# Binding a prevent-host-death family protein

The binder covers a helical patch on its target, the adjoining loop and a long C-terminal tail. The target is a prevent-host-death family protein from Micrococcales, and the sequence here may be a single domain of it.

Target sequence: MLPAPASPRRDRAQSVQSSELSRNPSRVFAAAERSPVDVTRRDGEDLVLMSKREADARDALLGIAVELIAVATDDRGTLAERMADRFPWMLALGAADRETCARELLDSARASSATRQPHLAVATLTAWRETASALAAGLEGGIVDWFDEPTAVGRP

Starting design, an 87-residue minibinder: GNVPNLYIKEGETFKHFKSNISWEEALDEIIERNKDKDMLVYKGKFGDKYIERIENEDGLTFILYFEDDNPDEFLELLKEKVKELRQ

Predicted structure:
Amino acid sequence: MLPAPASPRRDRAQSVQSSELSRNPSRVFAAAERSPVDVTRRDGEDLVLMSKREADARDALLGIAVELIAVATDDRGTLAERMADRFPWMLALGAADRETCARELLDSARASSATRQPHLAVATLTAWRETASALAAGLEGGIVDWFDEPTAVGRP
Amino acid sequence: GNVPNLYIKEGETFKHFKSNISWEEALDEIIERNKDKDMLVYKGKFGDKYIERIENEDGLTFILYFEDDNPDEFLELLKEKVKELRQ
């Protein structure tokens, strides 16, 4: 009978012993580039090996969560208004988009936390912040100098 | 070449799609989303950068700007890809 695993950890994809890292470093590094790898050691605390991209995304999710705590502890106004206090670039969005953005940020942060996959929340924040920046720069407004004649391109 | 930012508008929603996307990836996305739809391509300037707006008959719109590249080249590549797919 195989021994039962001690306890699954939500933040681990796979586990190796430190001797495997010494014997097969390129294989372990390749695995770590795909998802975090737990490294067990005979004489020390378990370690985790992950890409810089993964570590940065986790830090970004924590930053989002901190701002959402501030939103949750504020009891004035609508969700969108409270979110805009913490993410003031949202003020460049139209009113309907501010509501959508607030809901998507909250939902994506919840999903990222529950799955321990920060990339959805980070991607959602990035997309809306870039949208707000473009609108503030006038991309949809009269600042664009459109030339006179469009070109027709037939259907693919 | 690369496009610094690509934006997509559907209905009332204008949203950033992707940054630093290659011309090939941008063309593929535009082609995929505009299957069986005629397009109009508007060219213009946004500050000192050339900009293109590609709008299909249903109103789905792509907006992209170019750093130092000539947007006519991008438009010609779009036309070429459409011709290849129609054979």

The binder's first two strands face the target's helices, while its third strand pairs with the tail through backbone hydrogen bonds. All structures and binding effects described here come from computational prediction, not laboratory measurement. Each step alters the parent, meaning the best design so far, and is judged against it.

## Along the target's tail

Problem 1. Does changing binder Lys45 to Ala undermine what the parent already does well?

Solution. Yes, predicted binding suffers, and the parent stays. Lys45, on strand 3, pairs its backbone with target Asp145 and rests against target Phe147. The variant cannot be placed reliably. Alanine can still make backbone hydrogen bonds, so lost side-chain packing is the likelier cause.

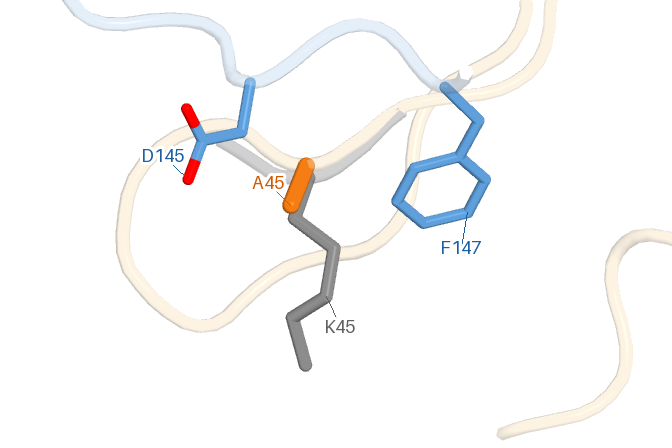
Binder Lys45 to Ala overlaid on the parent's pose, with the old side chain gray, the new one orange, and target Asp145 and Phe147 blue. Here and below, any dashes link polar atoms that lie close in one sampled model; the text follows the consensus of the predictions, so the two can differ.

Problem 2. Does binder Glu57 to Asp improve affinity for the target?

Solution. No, predicted affinity drops, so Glu57 is kept. This loop residue forms a salt bridge with target Arg155, whereas the variant's binding mode is uncertain. Aspartate keeps the charge but is one methylene shorter and may not reach.

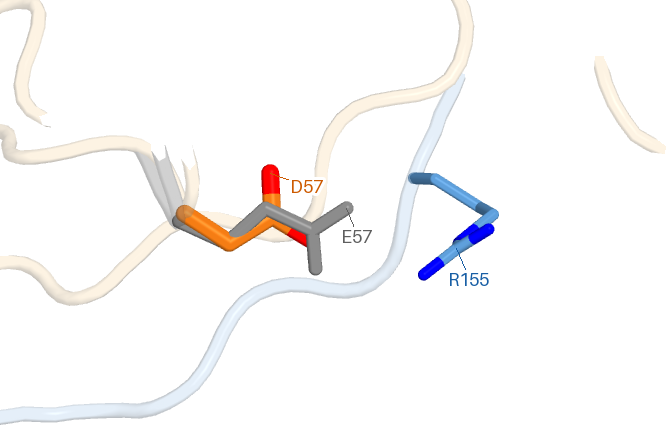
Binder Glu57 to Asp overlaid on the parent's pose, beside target Arg155.

Problem 3. Do binder Ile31 to Ser and Lys43 to Phe together weaken the interaction?

Solution. Yes, the modelled interaction weakens, and neither is kept. In the parent, Ile31 on helix 1 meets target Pro156, while Lys43 on strand 3 lies against target Phe147 and pairs with its backbone. No dependable complex emerges for the variant. Serine may give up a hydrophobic contact, or the new ring may crowd Phe147, but the effects cannot be separated.

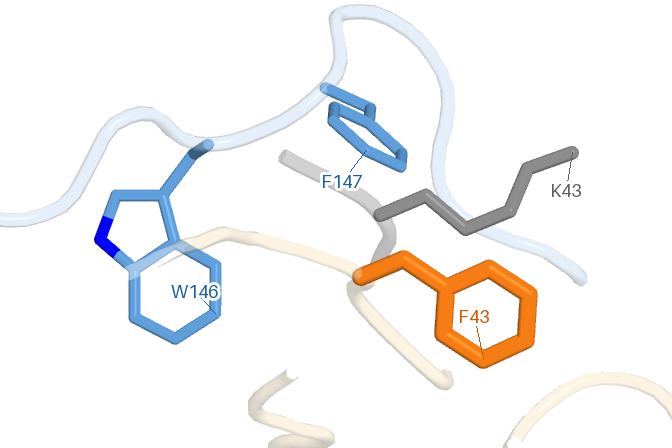
Binder Lys43 to Phe, with target Trp146 and Phe147.

Problem 4. What is the expected effect of binder Ile51 to Tyr?

Solution. It is expected to diminish binding, and Ile51 stays. From strand 4, isoleucine nestles against target Val144 and Trp146. With tyrosine, the binder's position becomes doubtful, perhaps because a long ring with a polar tip fits this hydrophobic spot poorly.

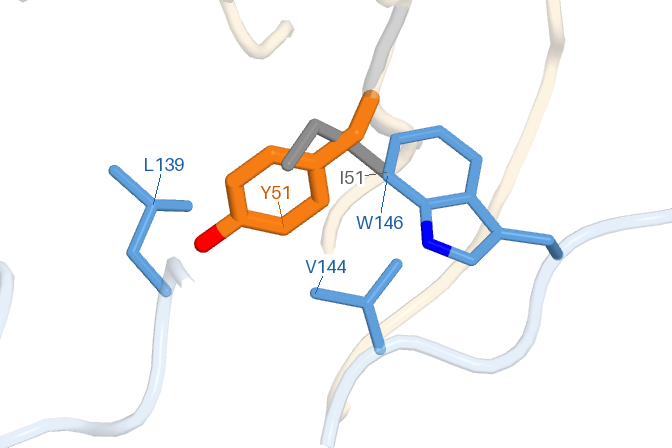
Binder Ile51 to Tyr overlaid on the parent's pose, with target Leu139, Val144 and Trp146.

Problem 5. Tighter or looser binding after binder Lys35 to Phe?

Solution. Looser, by prediction, so the parent stands. Lys35 sits in a loop and only grazes target Pro156, yet the variant has no trustworthy placement. So slight a contact does not explain the loss.

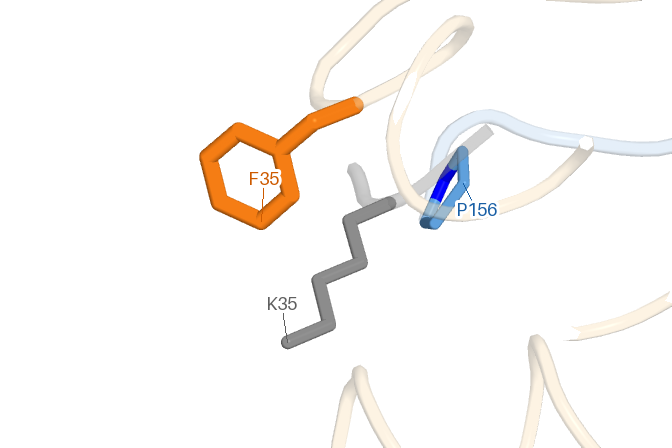
Binder Lys35 to Phe, near target Pro156.

Problem 6. Does binder Tyr50 to Arg undermine the parent's hold on the target?

Solution. Yes, the computed hold weakens, and Tyr50 remains. This strand 4 tyrosine leans on target Phe147, while the arginine variant finds no clear binding mode. A flexible, charged side chain may be a poor replacement for packing between aromatic rings.

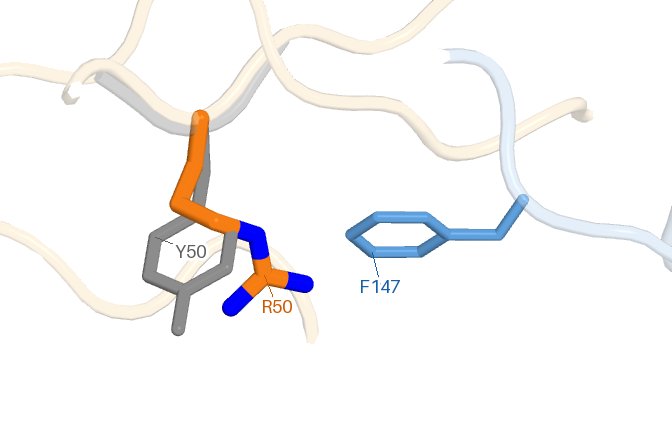
Binder Tyr50 to Arg overlaid on the parent's pose, beside target Phe147.

## Around the helical patch

Problem 7. Does affinity improve with binder Glu12 to Val?

Solution. No, it is predicted to fall, and the substitution is dropped. Glu12, in a loop, merely brushes target Asp97, and the variant cannot be positioned with confidence. The contacts leave the reason open.

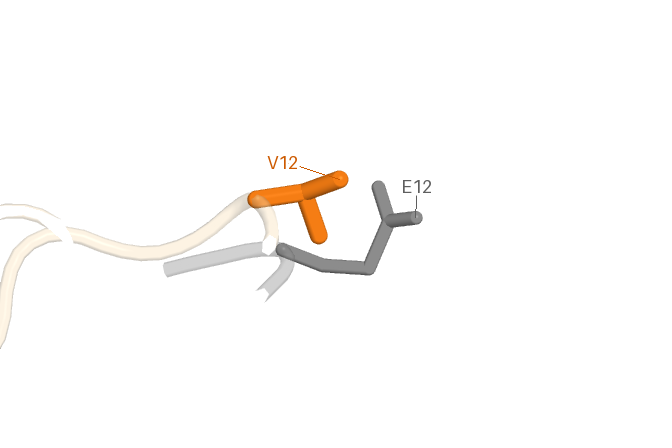
Binder Glu12 to Val overlaid on the parent's pose, with no target residue near enough to draw.

Problem 8. Does binder Phe14 to Leu weaken the interaction?

Solution. No, the modelled interaction tightens, and this variant becomes the parent. On strand 2, phenylalanine touches target Thr131, Leu135, Leu139 and Glu140, of which leucine keeps Thr131 and Leu135. Meanwhile, binder Thr13 gains packing against target Asp97, and binder Lys15 against target Ala127. The smaller hydrophobic side chain may let the strand settle more closely.

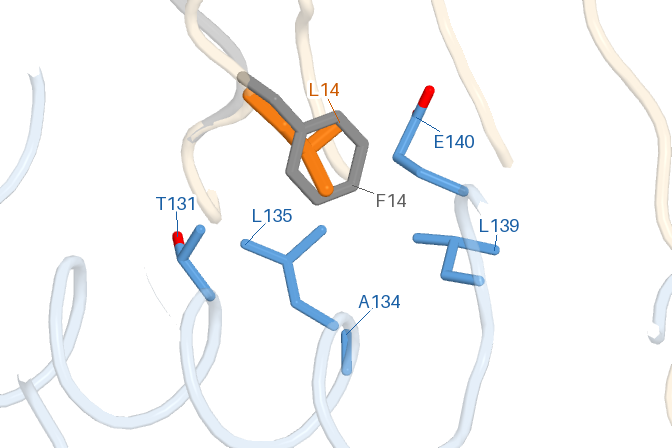
Binder Phe14 to Leu, with target Thr131, Ala134, Leu135, Leu139 and Glu140.

Problem 9. In brief, what should binder Leu14 to Gln do to binding?

Solution. It is expected to diminish binding greatly, so Leu14 stays. Leucine sits against target Thr131 and Leu135, but glutamine yields no reliable complex. The two are similar in size, which suggests that this patch tolerates a polar amide poorly.

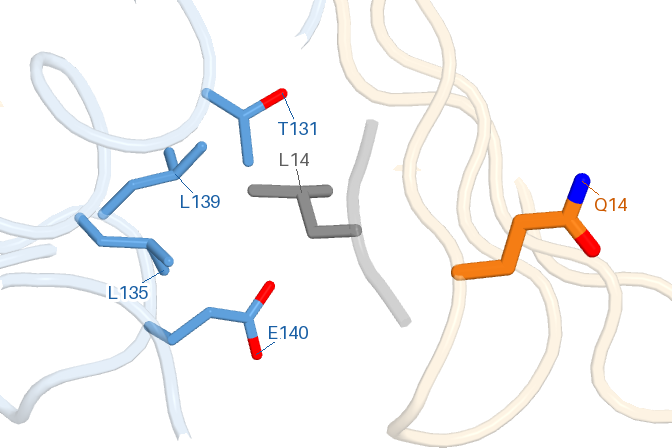
Binder Leu14 to Gln overlaid on the parent's pose, with target Thr131, Leu135, Leu139 and Glu140.

Problem 10. Tighter or looser after binder Lys9 to Pro and Thr13 to Glu?

Solution. Far looser in the prediction, and both are discarded. Lys9 on strand 1 forms a salt bridge with target Glu140, and Thr13 on strand 2 touches and hydrogen-bonds to target Asp97. The variant's placement is unresolved. Proline removes a charge and may distort the strand, while glutamate may repel Asp97. Either or both could be responsible.

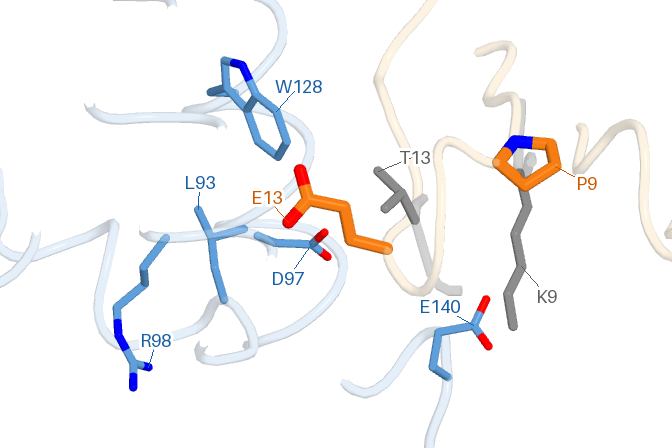
Binder Lys9 to Pro and Thr13 to Glu overlaid on the parent's pose, with target residues including Asp97 and Glu140.

## Across the helices, connecting loop and tail

Problem 11. Do binder Lys15 to Val and Val41 to Ser undermine the parent's strengths?

Solution. Yes, predicted binding worsens sharply, and the parent stays. Lys15 on strand 2 forms a salt bridge with target Glu104 and lies along Ala127 and Trp128. Binder Val41 on strand 3 pairs with the backbone of target Thr151. The variant has no convincing bound arrangement. Valine cannot make the salt bridge, and serine may stabilize the strand less well, but this step isolates neither.

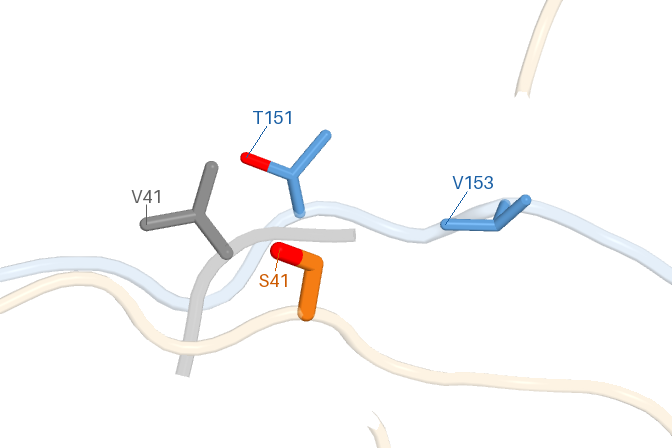
Binder Val41 to Ser, with target Thr151 and Val153.

Problem 12. Does binder Tyr65 to Met improve affinity?

Solution. Yes, predicted affinity improves, and Met65 joins Leu14 in the new parent. Tyr65 on strand 5 only skims target Leu139, and methionine makes no consistent target contact at this step. Binder Tyr7 also loses its contact with Leu139. These changes do not explain the gain, though better packing within the binder is possible.

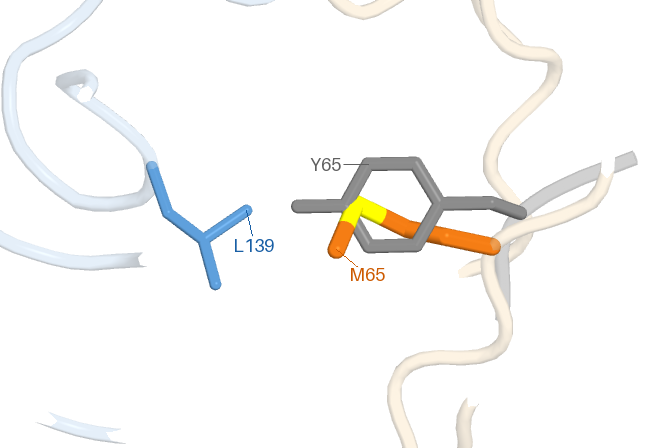
Binder Tyr65 to Met, near target Leu139.

Problem 13. Do binder Leu14 to Phe and Lys45 to Leu weaken the interaction?

Solution. Yes, the computed interaction is much weaker, and neither is kept. Phe14 retains this parent's contacts with target Thr131, Leu135 and Leu139, adding Glu140 and a backbone hydrogen bond to Asp97. Leu45 preserves the pairing with target Asp145 and the packing against Phe147. Binder Tyr7 and Tyr50 pick up target Leu139 and Phe147 respectively, while binder Lys15 loses target Ala127.

The contacts alone do not account for so large a drop. Restoring phenylalanine reverses an earlier gain, but the share due to Leu45 is unknown.

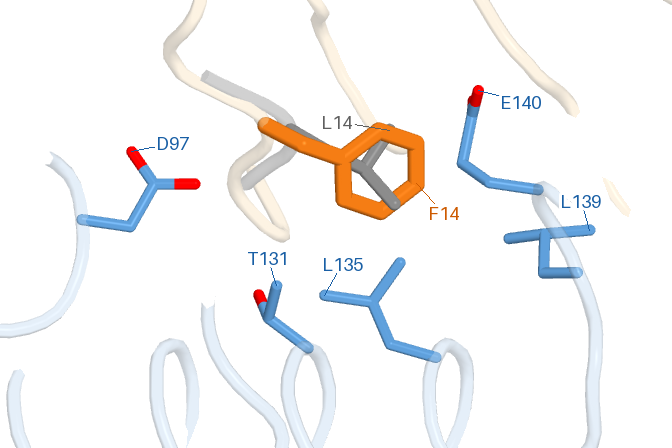
Binder Leu14 to Phe, with target Asp97, Thr131, Leu135, Leu139 and Glu140.

Problem 14. What effect is expected from binder Lys37 to Arg?

Solution. Essentially none is expected, so the parent is unchanged. Both side chains make only glancing contact from their loop with target Gly154, Arg155 and Pro156. Keeping the same charge at the interface's edge probably alters little.

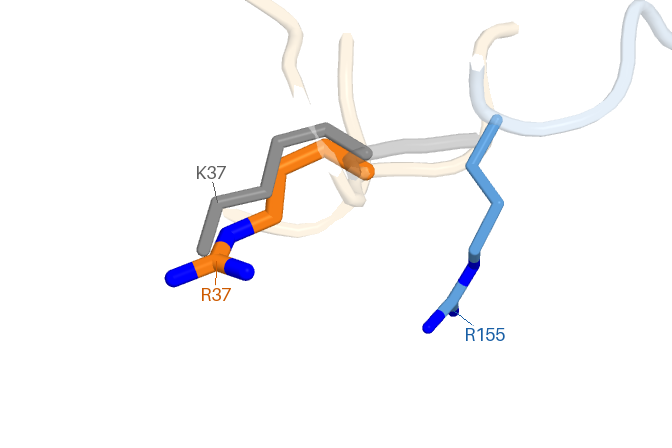
Binder Lys37 to Arg, near target Arg155.

Problem 15. Tighter or looser binding after binder Arg86 to Lys?

Solution. Neither, really: predicted binding is about level, and Arg86 stays. From helix 2, either residue hydrogen-bonds to the backbone of target Arg155, so both long, basic side chains appear able to fill the role.

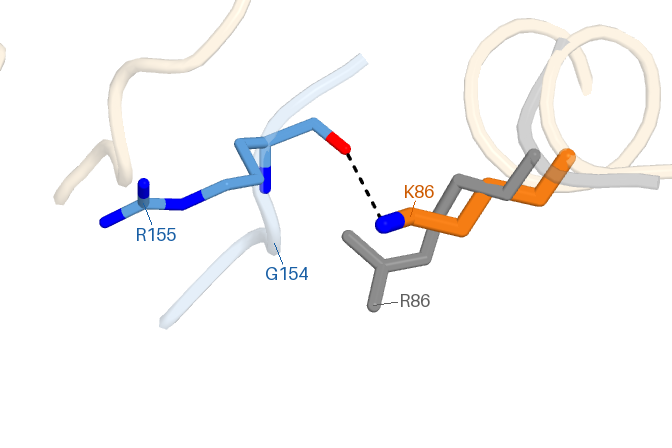
Binder Arg86 to Lys, with target Gly154 and Arg155.

Problem 16. Do binder His16 to Asn and Phe46 to Leu undermine what the parent does well?

Solution. No, they are predicted to build on it, and both are carried forward. Like histidine, Asn16 on strand 2 touches target Ala127 and Glu130 and has a backbone hydrogen bond to Thr131. Like phenylalanine, Leu46 on strand 3 covers target Ala137, Gly138, Leu139, Ile143 and Val144.

Elsewhere, binder Tyr7 and Ile51 gain contact with target Leu139, and binder Tyr50 with target Phe147. Binder Lys15 and Leu78 lose target Ala127 and Val153 respectively. Smaller side chains may allow a better overall fit, though neither substitution can be credited alone.

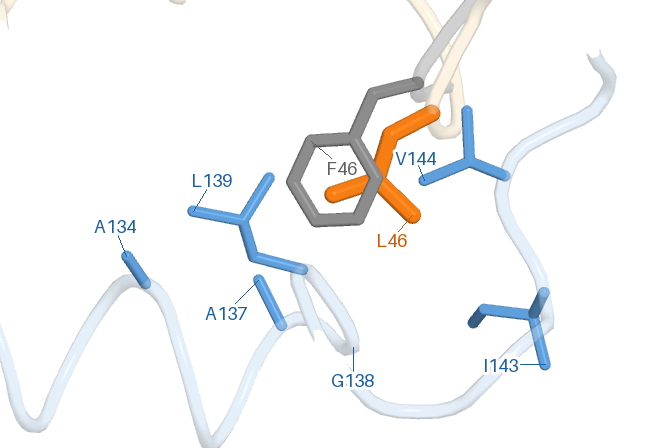
Binder Phe46 to Leu, with target Ala134, Ala137, Gly138, Leu139, Ile143 and Val144.

## The whole interface

The best design combines Phe14 to Leu, His16 to Asn, Phe46 to Leu and Tyr65 to Met. It is predicted to bind far better than the starting design, with a confidently modelled interface in which Met65 does reach target Leu139.

Final sequence: GNVPNLYIKEGETLKNFKSNISWEEALDEIIERNKDKDMLVYKGKLGDKYIERIENEDGLTFILMFEDDNPDEFLELLKEKVKELRQ

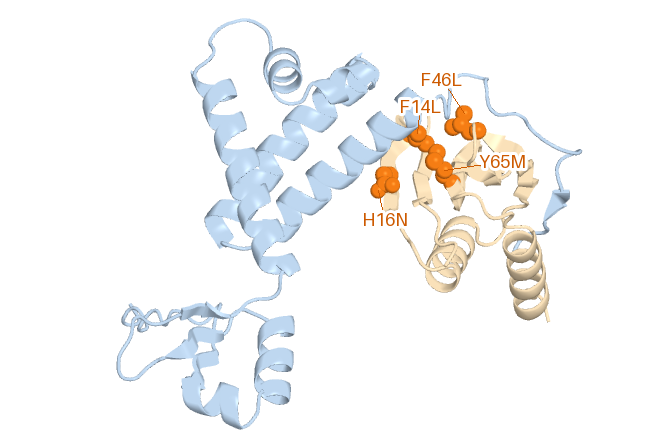
The final complex, with the target pale blue, the binder pale orange and side chains that differ from the start as orange spheres.

At the target's helices and connecting loop, the predictions favor hydrophobic side chains of moderate size. On the binder, that means leucine over phenylalanine or glutamine at 14, isoleucine over tyrosine at 51, and methionine over tyrosine at 65. Leu46 is favored in combination with Asn16. The best design also keeps binder Lys9, Thr13 and Lys15 as polar partners for target Glu140, Asp97 and Glu104, although none is tested alone.

Along the tail, the favored designs preserve backbone pairing through binder positions 39, 41, 43 and 45. The predictions prefer lysine at 45 and an aromatic ring at 50 beside target Phe147, and the reach of glutamate at 57 toward target Arg155. Either lysine or arginine serves at 37 and 86.

The predictions argue against a polar residue at 14, extra bulk at 51, shorter side chains at 45 or 57, and the hydrophobic replacements tried at loop positions 12 and 35. They appear to reward a good fit more than added contact for its own sake.